# Mutating a minibinder against an acyl-CoA thioesterase

The target was an acyl-CoA thioesterase from Pseudonocardiales.

Target sequence: MTAYRTDVGVRWSDMDAFGHVNNACVVTLIEDARTELLFSRAALDARGGGLDQGLLVARLSVHYQRPLCYTSVPARVTLWVATVRAAWFDMDYEVVDGSSGQRVATARTQLVPFDLSAERPRRLTDAERAFLADYRVDSAGGG

Starting binder sequence: GPPPILYAEPGVEIDYSEVEFVDEKDGIVLYRAKETFINPNDGEEYVPLYFYEDDPENPNEVYLFYRRVEN

The predicted pose of the binder on its target:
Amino acid sequence: MTAYRTDVGVRWSDMDAFGHVNNACVVTLIEDARTELLFSRAALDARGGGLDQGLLVARLSVHYQRPLCYTSVPARVTLWVATVRAAWFDMDYEVVDGSSGQRVATARTQLVPFDLSAERPRRLTDAERAFLADYRVDSAGGG
Amino acid sequence: GPPPILYAEPGVEIDYSEVEFVDEKDGIVLYRAKETFINPNDGEEYVPLYFYEDDPENPNEVYLFYRRVEN
Repeated sequence: MTAYRTDVGVRWSDMDAFGHVNNACVVTLIEDARTELLFSRAALDARGGGLDQGLLVARLSVHYQRPLCYTSVPARVTLWVATVRAAWFDMDYEVVDGSSGQRVATARTQLVPFDLSAERPRRLTDAERAFLADYRVDSAGGG
Repeated sequence: GPPPILYAEPGVEIDYSEVEFVDEKDGIVLYRAKETFINPNDGEEYVPLYFYEDDPENPNEVYLFYRRVEN
């Protein structure tokens, strides 16, 4: 099982007017990376259909370590699946500044599959669980 | 399309006098708040919803999310 890694552009609109790294920018970066894995990659896999139909972020934690500044070099986001249950799963994230190579933040999200037509949370399917298993990394402390 | 869902935190408690039962499907219980609120960040109206999974390993931890009210 392998962590997923992708490069995500840091947008000038994600920074405040004083050039400070906006902490909300990290959330946008991890969301973009998660969307690439769970929507784009999952859509190409017969087992992953449905995850792009809606996910509720039930829990989010971010540990900020260093500022992230605008640069033309994309940030590197590494993410993996930590815990999978019947009706939710956790993902872990590491955000690295593409210019400096330094870790900017780590994060965790708890994600709940959602049934958009019924407007309620739902269980993961067996196929979705199998797709998530390919990216599962059991780490006792992250990292 | 469907309205956006706001991020919410787990570990909340339900005031059962302020919610309505919606349903229970596949071990997931759902309640909806009786009252909505206006999100100051976007000016849109949202309804809080509460759910929990009946799972012995996670003893009924309640999760809260917010759904935009459709007109």

All structures and binding outcomes described here came from computation, and none was measured.

## Round 1: N58→D

The bottom line on N58→D was no real change in predicted binding. In its binder loop, N58 had made no lasting contact with the target. The aspartate lay against the target's W88 and hydrogen-bonded to it, while the binder's Y7 lost touch with the target's V57. The gain and loss may have offset each other. The starting design remained the template, the best design so far and the basis for the next mutation.

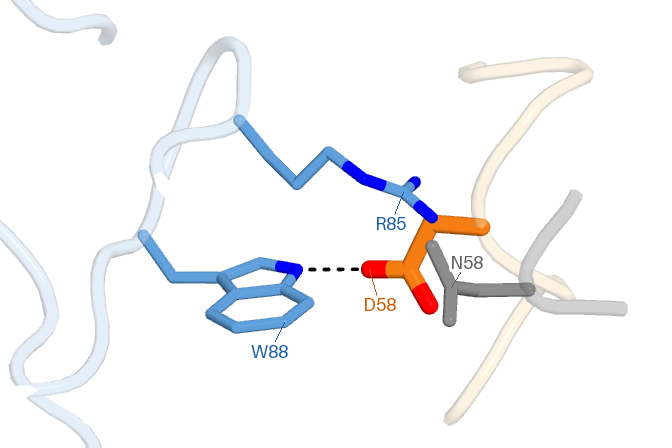
N58→D near the target's R85 and W88, with the old side chain in gray, the new one in orange and target residues in blue. Here and below, any dashes link polar atoms that lie close in one sampled model; the discussion ignores those that don't recur across predictions.

## Round 2: E53→F

With E53→F, recognition of the target was expected to improve. The glutamate, on the binder's fifth strand, had only grazed the target's A86, A87, W88 and R123. Phenylalanine settled against the target's A87, W88 and V112, and the binder's P3 gained contact with the target's D52 and G54. An aromatic ring probably suited this nonpolar patch better than a carboxylate, which is costly to remove from water. This variant became the template.

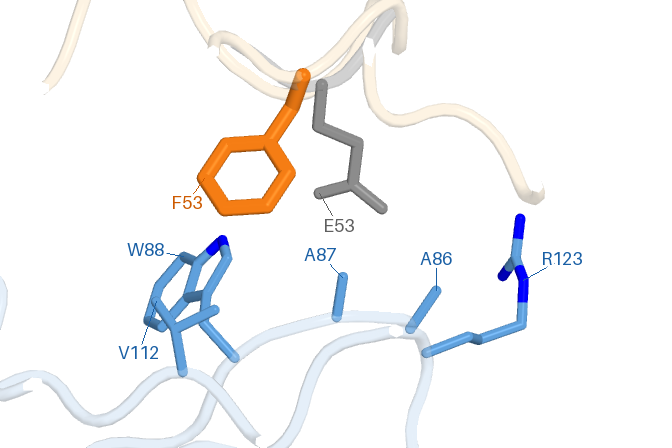
E53→F among the target's A86, A87, W88, V112 and R123.

## Round 3: P3→Y

P3→Y had an unfavorable effect on predicted binding. Near the binder's N-terminus, the proline had rested on the target's F39, D52 and G54, whereas tyrosine lay against the target's E119. Despite some new packing elsewhere, the binder's K25 lost its backbone hydrogen bond to the target's R120, and the neighboring D26 and I28 also lost contacts. The compact, rigid proline may have held this end of the chain in place. The template was kept.

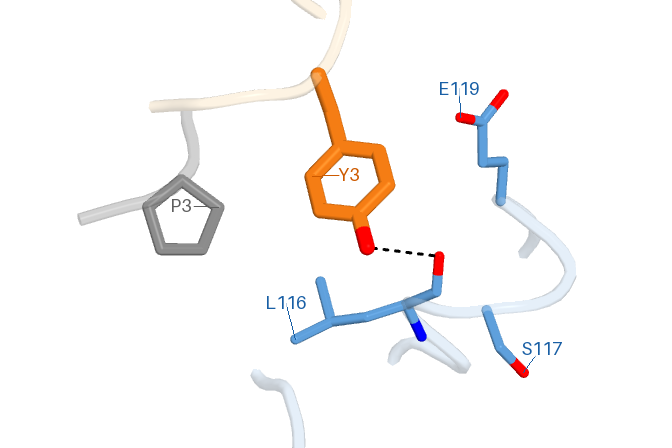
P3→Y with the target's L116, S117 and E119, the old binder laid onto the new pose.

## Round 4: A8→I

A8→I was likely a setback for modelled binding. On the binder's first strand, A8 had touched the target's A58 and formed a backbone hydrogen bond with the target's V57, as paired β-strands do. Isoleucine contacted the target's L56 and A58, but that bond disappeared, the binder shifted, and its P3 left its site. The branched side chain was probably too bulky to let the backbones meet, and the mutation was dropped.

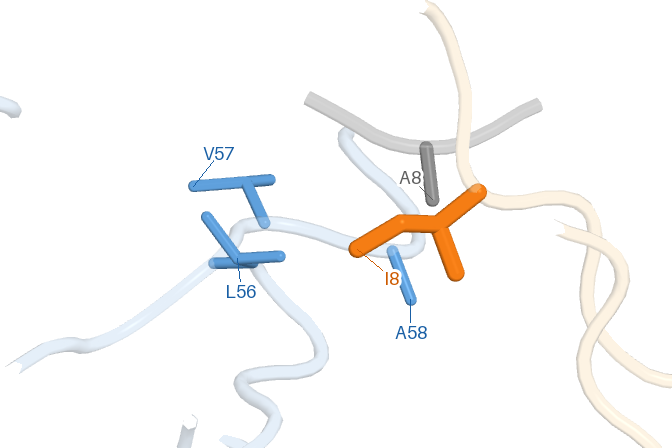
A8→I beside the target's L56, V57 and A58.

## Round 5: I5→D

Computed against the template, I5→D came out negative for binding. This first-strand isoleucine had leaned on E31 in a target helix. Aspartate formed a salt bridge with the target's R34 and touched V57, but it also placed a negative charge next to that same E31. The binder's P3 lost contact with the target's D52 and G54. Repulsion and the loss of nonpolar surface plausibly outweighed the new bridge, and I5 stayed.

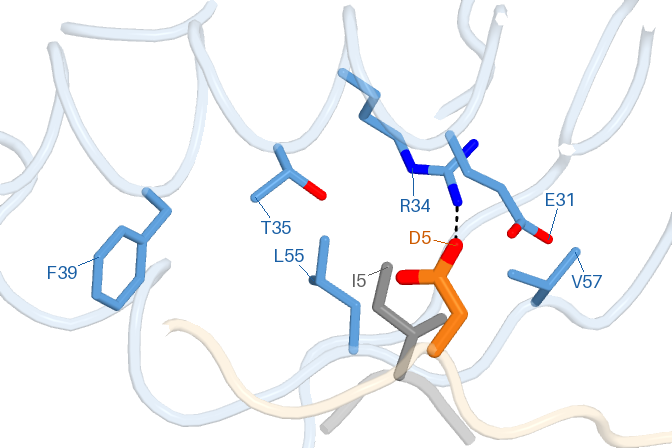
I5→D near the target's E31, R34, T35, F39, L55 and V57.

## Round 6: Y7→R

For Y7→R, the prediction came down to poorer binding. From the binder's first strand, tyrosine had both hydrogen-bonded to the target's E31 and covered the target's V57. Arginine might have paired with the glutamate, but it did not, and it scarcely reached V57. The position seemed to benefit from a rigid ring with a polar tip, which can serve nonpolar and polar neighbors at once. The template was unchanged.

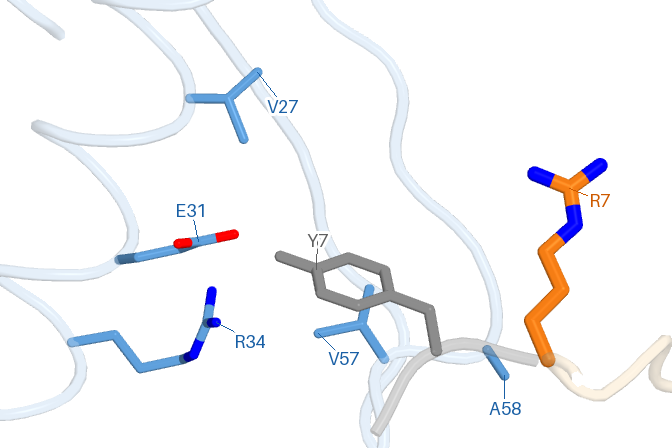
Y7→R with the target's V27, E31, R34, V57 and A58.

## Round 7: L30→E

Once L30→E was made, recognition of the target was predicted to deteriorate. The leucine, on the binder's third strand, had packed against the target's R120, and glutamate formed a salt bridge with it instead. The binder moved, gaining polar contacts with the target's R123 while its P3 came away from the target's F39, D52 and G54. Arginine has a hydrocarbon stem as well as a charged tip, and nonpolar packing may have been the more useful way to hold it. L30 was retained.

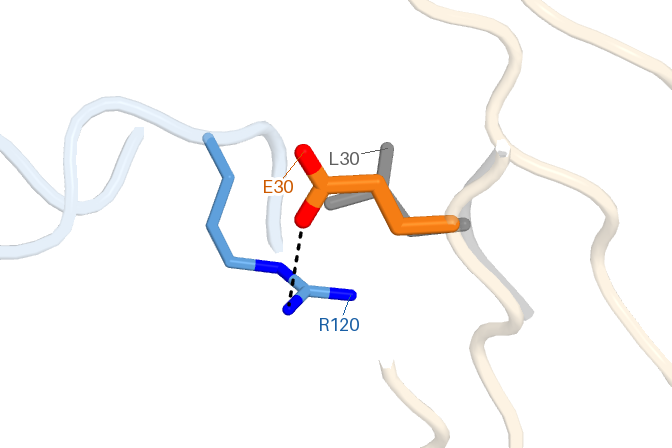
L30→E beside the target's R120, the old binder laid onto the new pose.

## Round 8: N58→D

N58→D, now on the template carrying F53, had a favorable effect on predicted binding. The loop asparagine had only brushed the target's W88. Aspartate packed against W88 and hydrogen-bonded to it, as in round 1, but this time it also made a salt bridge with the target's R85. That bridge may explain the difference between the rounds, and it suggests that a mutation's value can depend on the rest of the binder. This variant became the template.

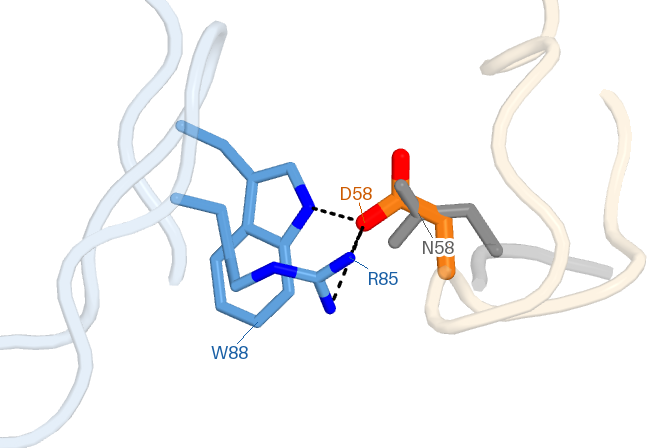
N58→D with the target's R85 and W88.

## Round 9: L30→E

L30→E, applied to the updated template, was likely a major setback for modelled binding. Third-strand packing against the target's R120 again gave way to a salt bridge, and the binder again shifted. Its residues 26 to 28 gained contacts with the target's R123, while its P2 and P3 lost their hold on the target's T35, F39 and D52. The repeat supported the inference that leucine helped maintain the binder's overall placement. The mutation was discarded.

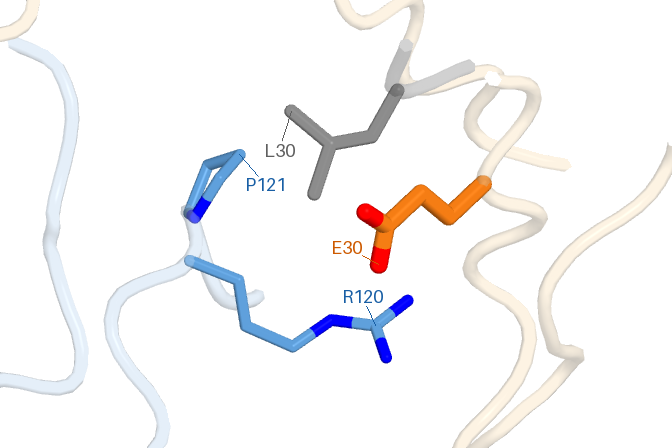
L30→E near the target's R120 and P121.

## Round 10: I28→D

Compared with the template, the computed outcome of I28→D was strongly negative for binding. The isoleucine, also on the binder's third strand, had nestled among the target's A87, P121 and R122. Aspartate gave up that packing for a salt bridge with the target's R123. The binder moved, and its P2 and P3 lost contacts. A short, charged side chain probably could not replace a close nonpolar fit, even with arginines nearby. I28 stayed.

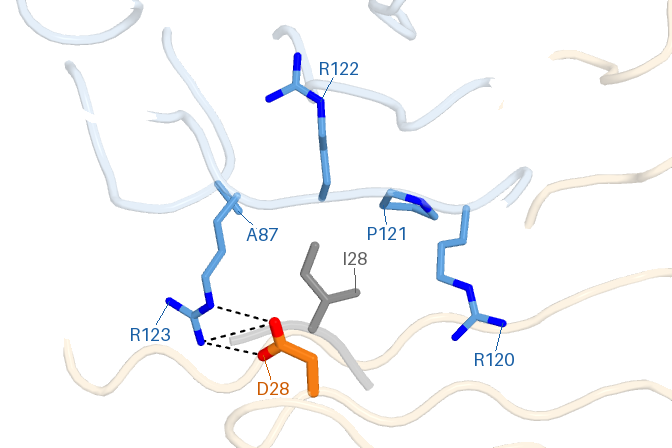
I28→D among the target's A87, R120, P121, R122 and R123.

## Round 11: L6→F/R67→I

The bottom line on L6→F/R67→I was greatly improved predicted binding. On the binder's first strand, F6 kept the leucine's backbone hydrogen bonds with the target's L55 and V57 and its packing on L56 and F114, and also reached L116. On the sixth strand, I67 traded the arginine's salt bridge with the target's E119 for contact with F114. Elsewhere, the binder's Y7 gained a hydrogen bond to the target's R34.

Together the new side chains seemed to cover the hydrophobic surface around the target's F114 more fully, though neither was tested alone and the credit could not be divided. Both entered the template.

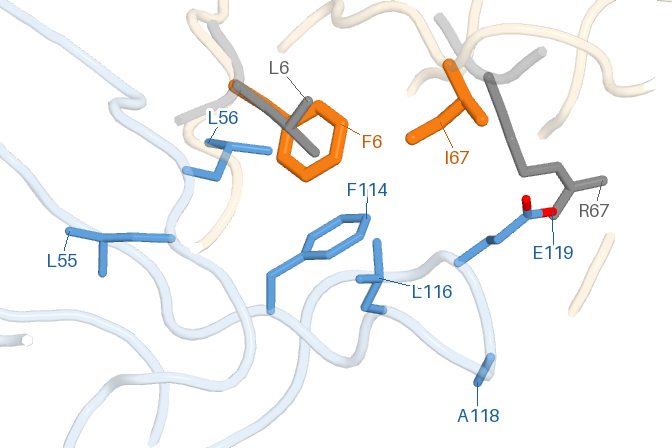
L6→F/R67→I with the target's L55, L56, F114, L116, A118 and E119.

## Round 12: I28→K/E57→W

With I28→K/E57→W, recognition of the target was expected to deteriorate sharply. The binder's I28 had packed on the target's A87, P121 and R122 and made a backbone hydrogen bond to R120, while E57, in a binder loop, had paired with the target's R85. The variant could not be placed reliably on the target, so its contacts were unknown. Lysine brought positive charge to an arginine-rich region and tryptophan removed a salt bridge, and either or both could have been responsible. Neither was kept.

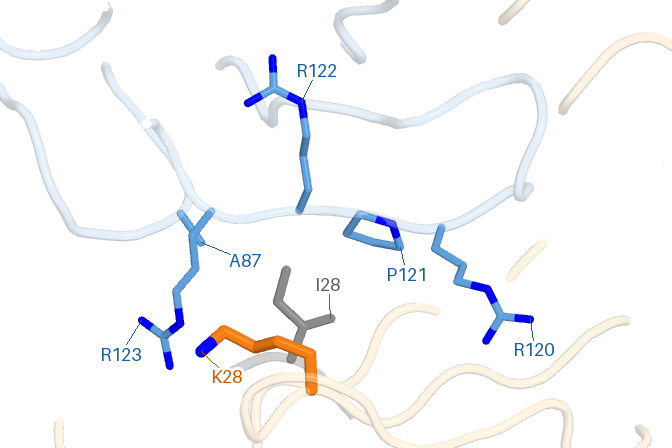
I28→K with the target's A87, R120, P121, R122 and R123.

## Round 13: I28→F

The modelled effect of I28→F was highly unfavorable for binding. Phenylalanine preserved the third-strand contacts with the target's A87, P121 and R122 and added V112. However, the backbone hydrogen bond to the target's R120 disappeared, and the binder's P59 lost contact with the target's W88. The larger ring may have propped the backbones apart. Taken with round 10, this suggested that the site needed isoleucine's size and shape as well as its nonpolar character. The template stood.

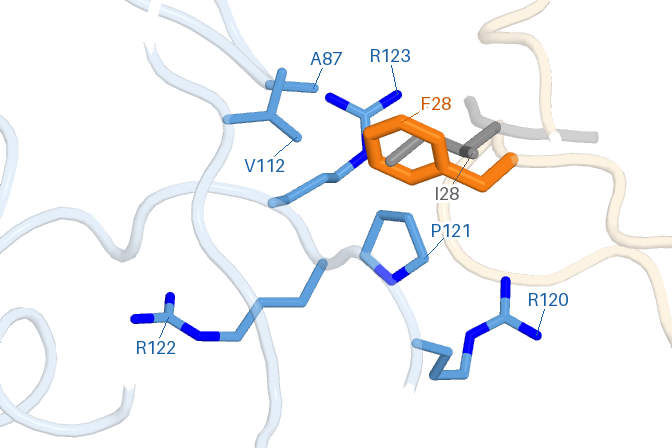
I28→F among the target's A87, V112, R120, P121, R122 and R123.

## Round 14: E61→Y

E61→Y was likely a large setback for predicted binding. This loop glutamate had formed a salt bridge with the target's R59, whereas tyrosine lay against the target's W88 and hydrogen-bonded to Q110. The binder shifted, and although its E9 took over the bridge to R59, its P3 and P4 lost contacts and its K25 came near the like-charged target R120. The ring's local gains apparently cost a good fit elsewhere, and E61 was retained.

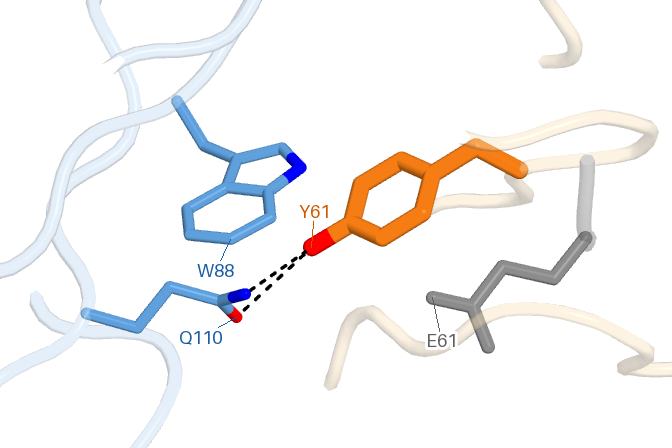
E61→Y with the target's W88 and Q110, the old binder laid onto the new pose.

## Round 15: E57→Q

Set against the template, E57→Q was computed to be about flat for binding. In the binder's loop, a salt bridge with the target's R85 became a hydrogen bond to the same residue. A neutral polar partner seemed sufficient here, perhaps because the binder's D58 still offered R85 a negative charge. With no clear gain, the template kept E57.

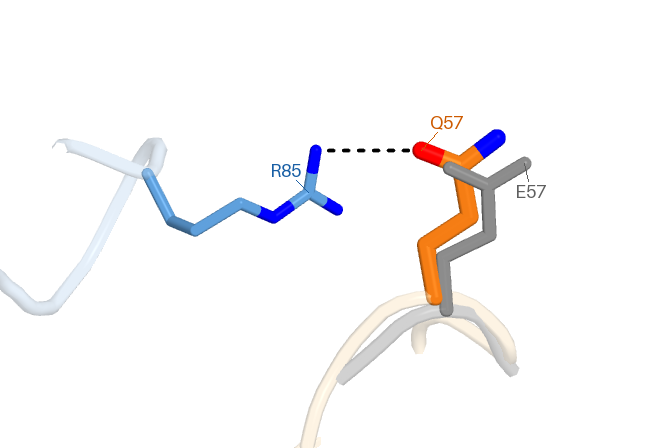
E57→Q beside the target's R85.

## Round 16: F6→A/F65→E

For F6→A/F65→E, the prediction came down to much poorer binding. The binder's F6, on the first strand, had covered the target's L56, F114 and L116, and its F65, on the sixth, had covered L56, F114 and P121. No trustworthy arrangement of the complex emerged for the variant. Removing one ring and replacing the other with a charge probably dismantled the hydrophobic center of the interface, although the separate costs were unknown. Both phenylalanines stayed.

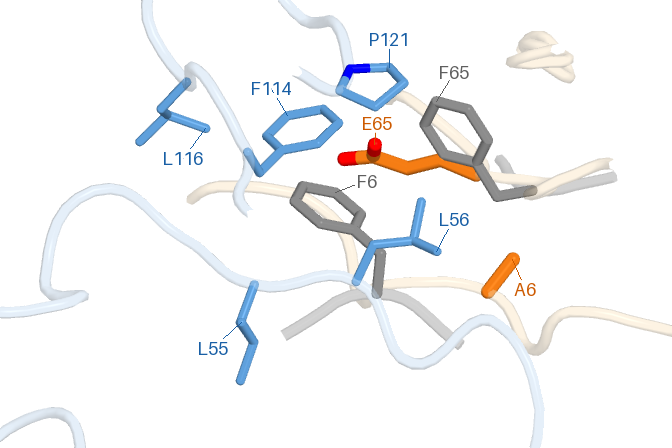
F6→A/F65→E with the target's L55, L56, F114, L116 and P121, the variant laid onto the earlier design's pose.

## Round 17: K25→N

Once K25→N was made, recognition of the target was predicted to weaken. On the binder's second strand, asparagine kept the lysine's backbone hydrogen bond to the target's R120. The contact that disappeared lay elsewhere, a hydrogen bond from the binder's Y7 to the target's R34. The local contacts did not explain the outcome, and the mutation was dropped.

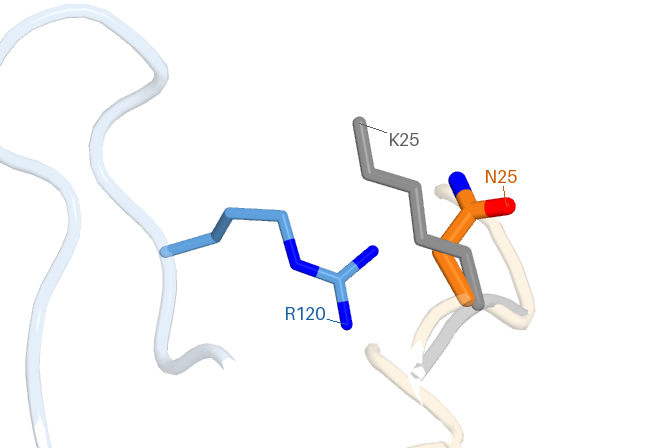
K25→N beside the target's R120.

## Round 18: D58→N

D58→N had a strongly unfavorable effect on predicted binding. Returning this loop position to asparagine preserved the hydrogen bond to the target's W88 but removed the salt bridge with R85. The binder's Y7, D26 and P59 also lost contacts, with the target's R34, R123 and W88 respectively. Together with rounds 1 and 8, this suggested that aspartate helped when it could pair with R85. The template kept D58.

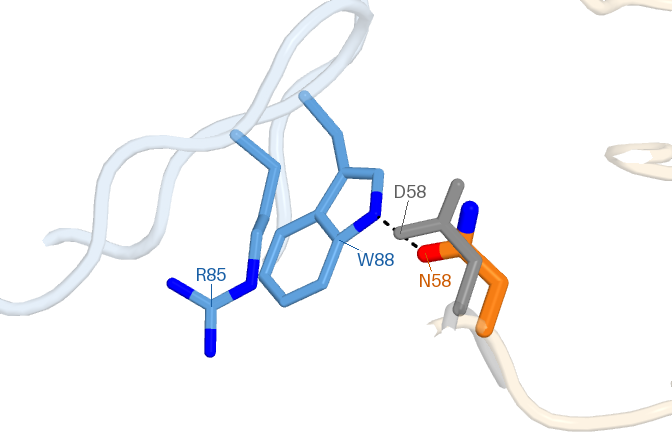
D58→N with the target's R85 and W88.

## The final design

The best design was the template from round 11, carrying L6→F/E53→F/N58→D/R67→I. It was predicted to bind far better than the starting design, and its interface was modelled with confidence.

Final binder sequence: GPPPIFYAEPGVEIDYSEVEFVDEKDGIVLYRAKETFINPNDGEEYVPLYFYFDDPEDPNEVYLFYIRVEN

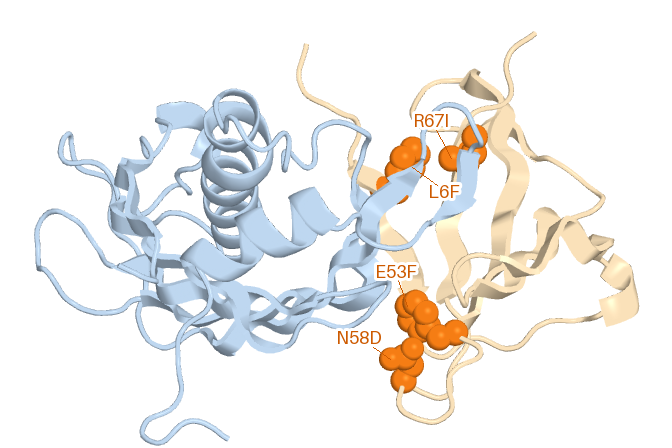
The whole final complex, with the target in pale blue, the binder in pale orange and the side chains that differ from the start as orange spheres.

## What this target wants from a binder

The predictions favored a binder strand paired with the target's L55 and V57 through the backbone of P4, F6 and A8, with a small side chain at position 8. Around it, they favored a compact proline at binder position 3, a nonpolar residue at 5, and a tyrosine at 7 able to hydrogen-bond with the target's E31 and R34.

They also favored broad hydrophobic coverage. The binder's F6, F51, F65 and I67 together covered the target's L56, F114, L116 and P121, though their individual shares were not resolved, and F53 supplied a ring for the target's A87 and W88. Along the target's R120 to R123, the preference was for close-fitting aliphatic side chains, I28 and L30, with the backbone hydrogen bonds to R120 intact.

Negative charge was favored in the binder's loop, with D58 facing the target's R85 and E61 facing R59, while position 57 tolerated a neutral amide. The changes to avoid, by these predictions, were acids in place of the binder's I5, I28 or L30, even when they formed salt bridges, and extra bulk at positions 3, 8, 28 or 61, where new contacts came at the expense of existing ones.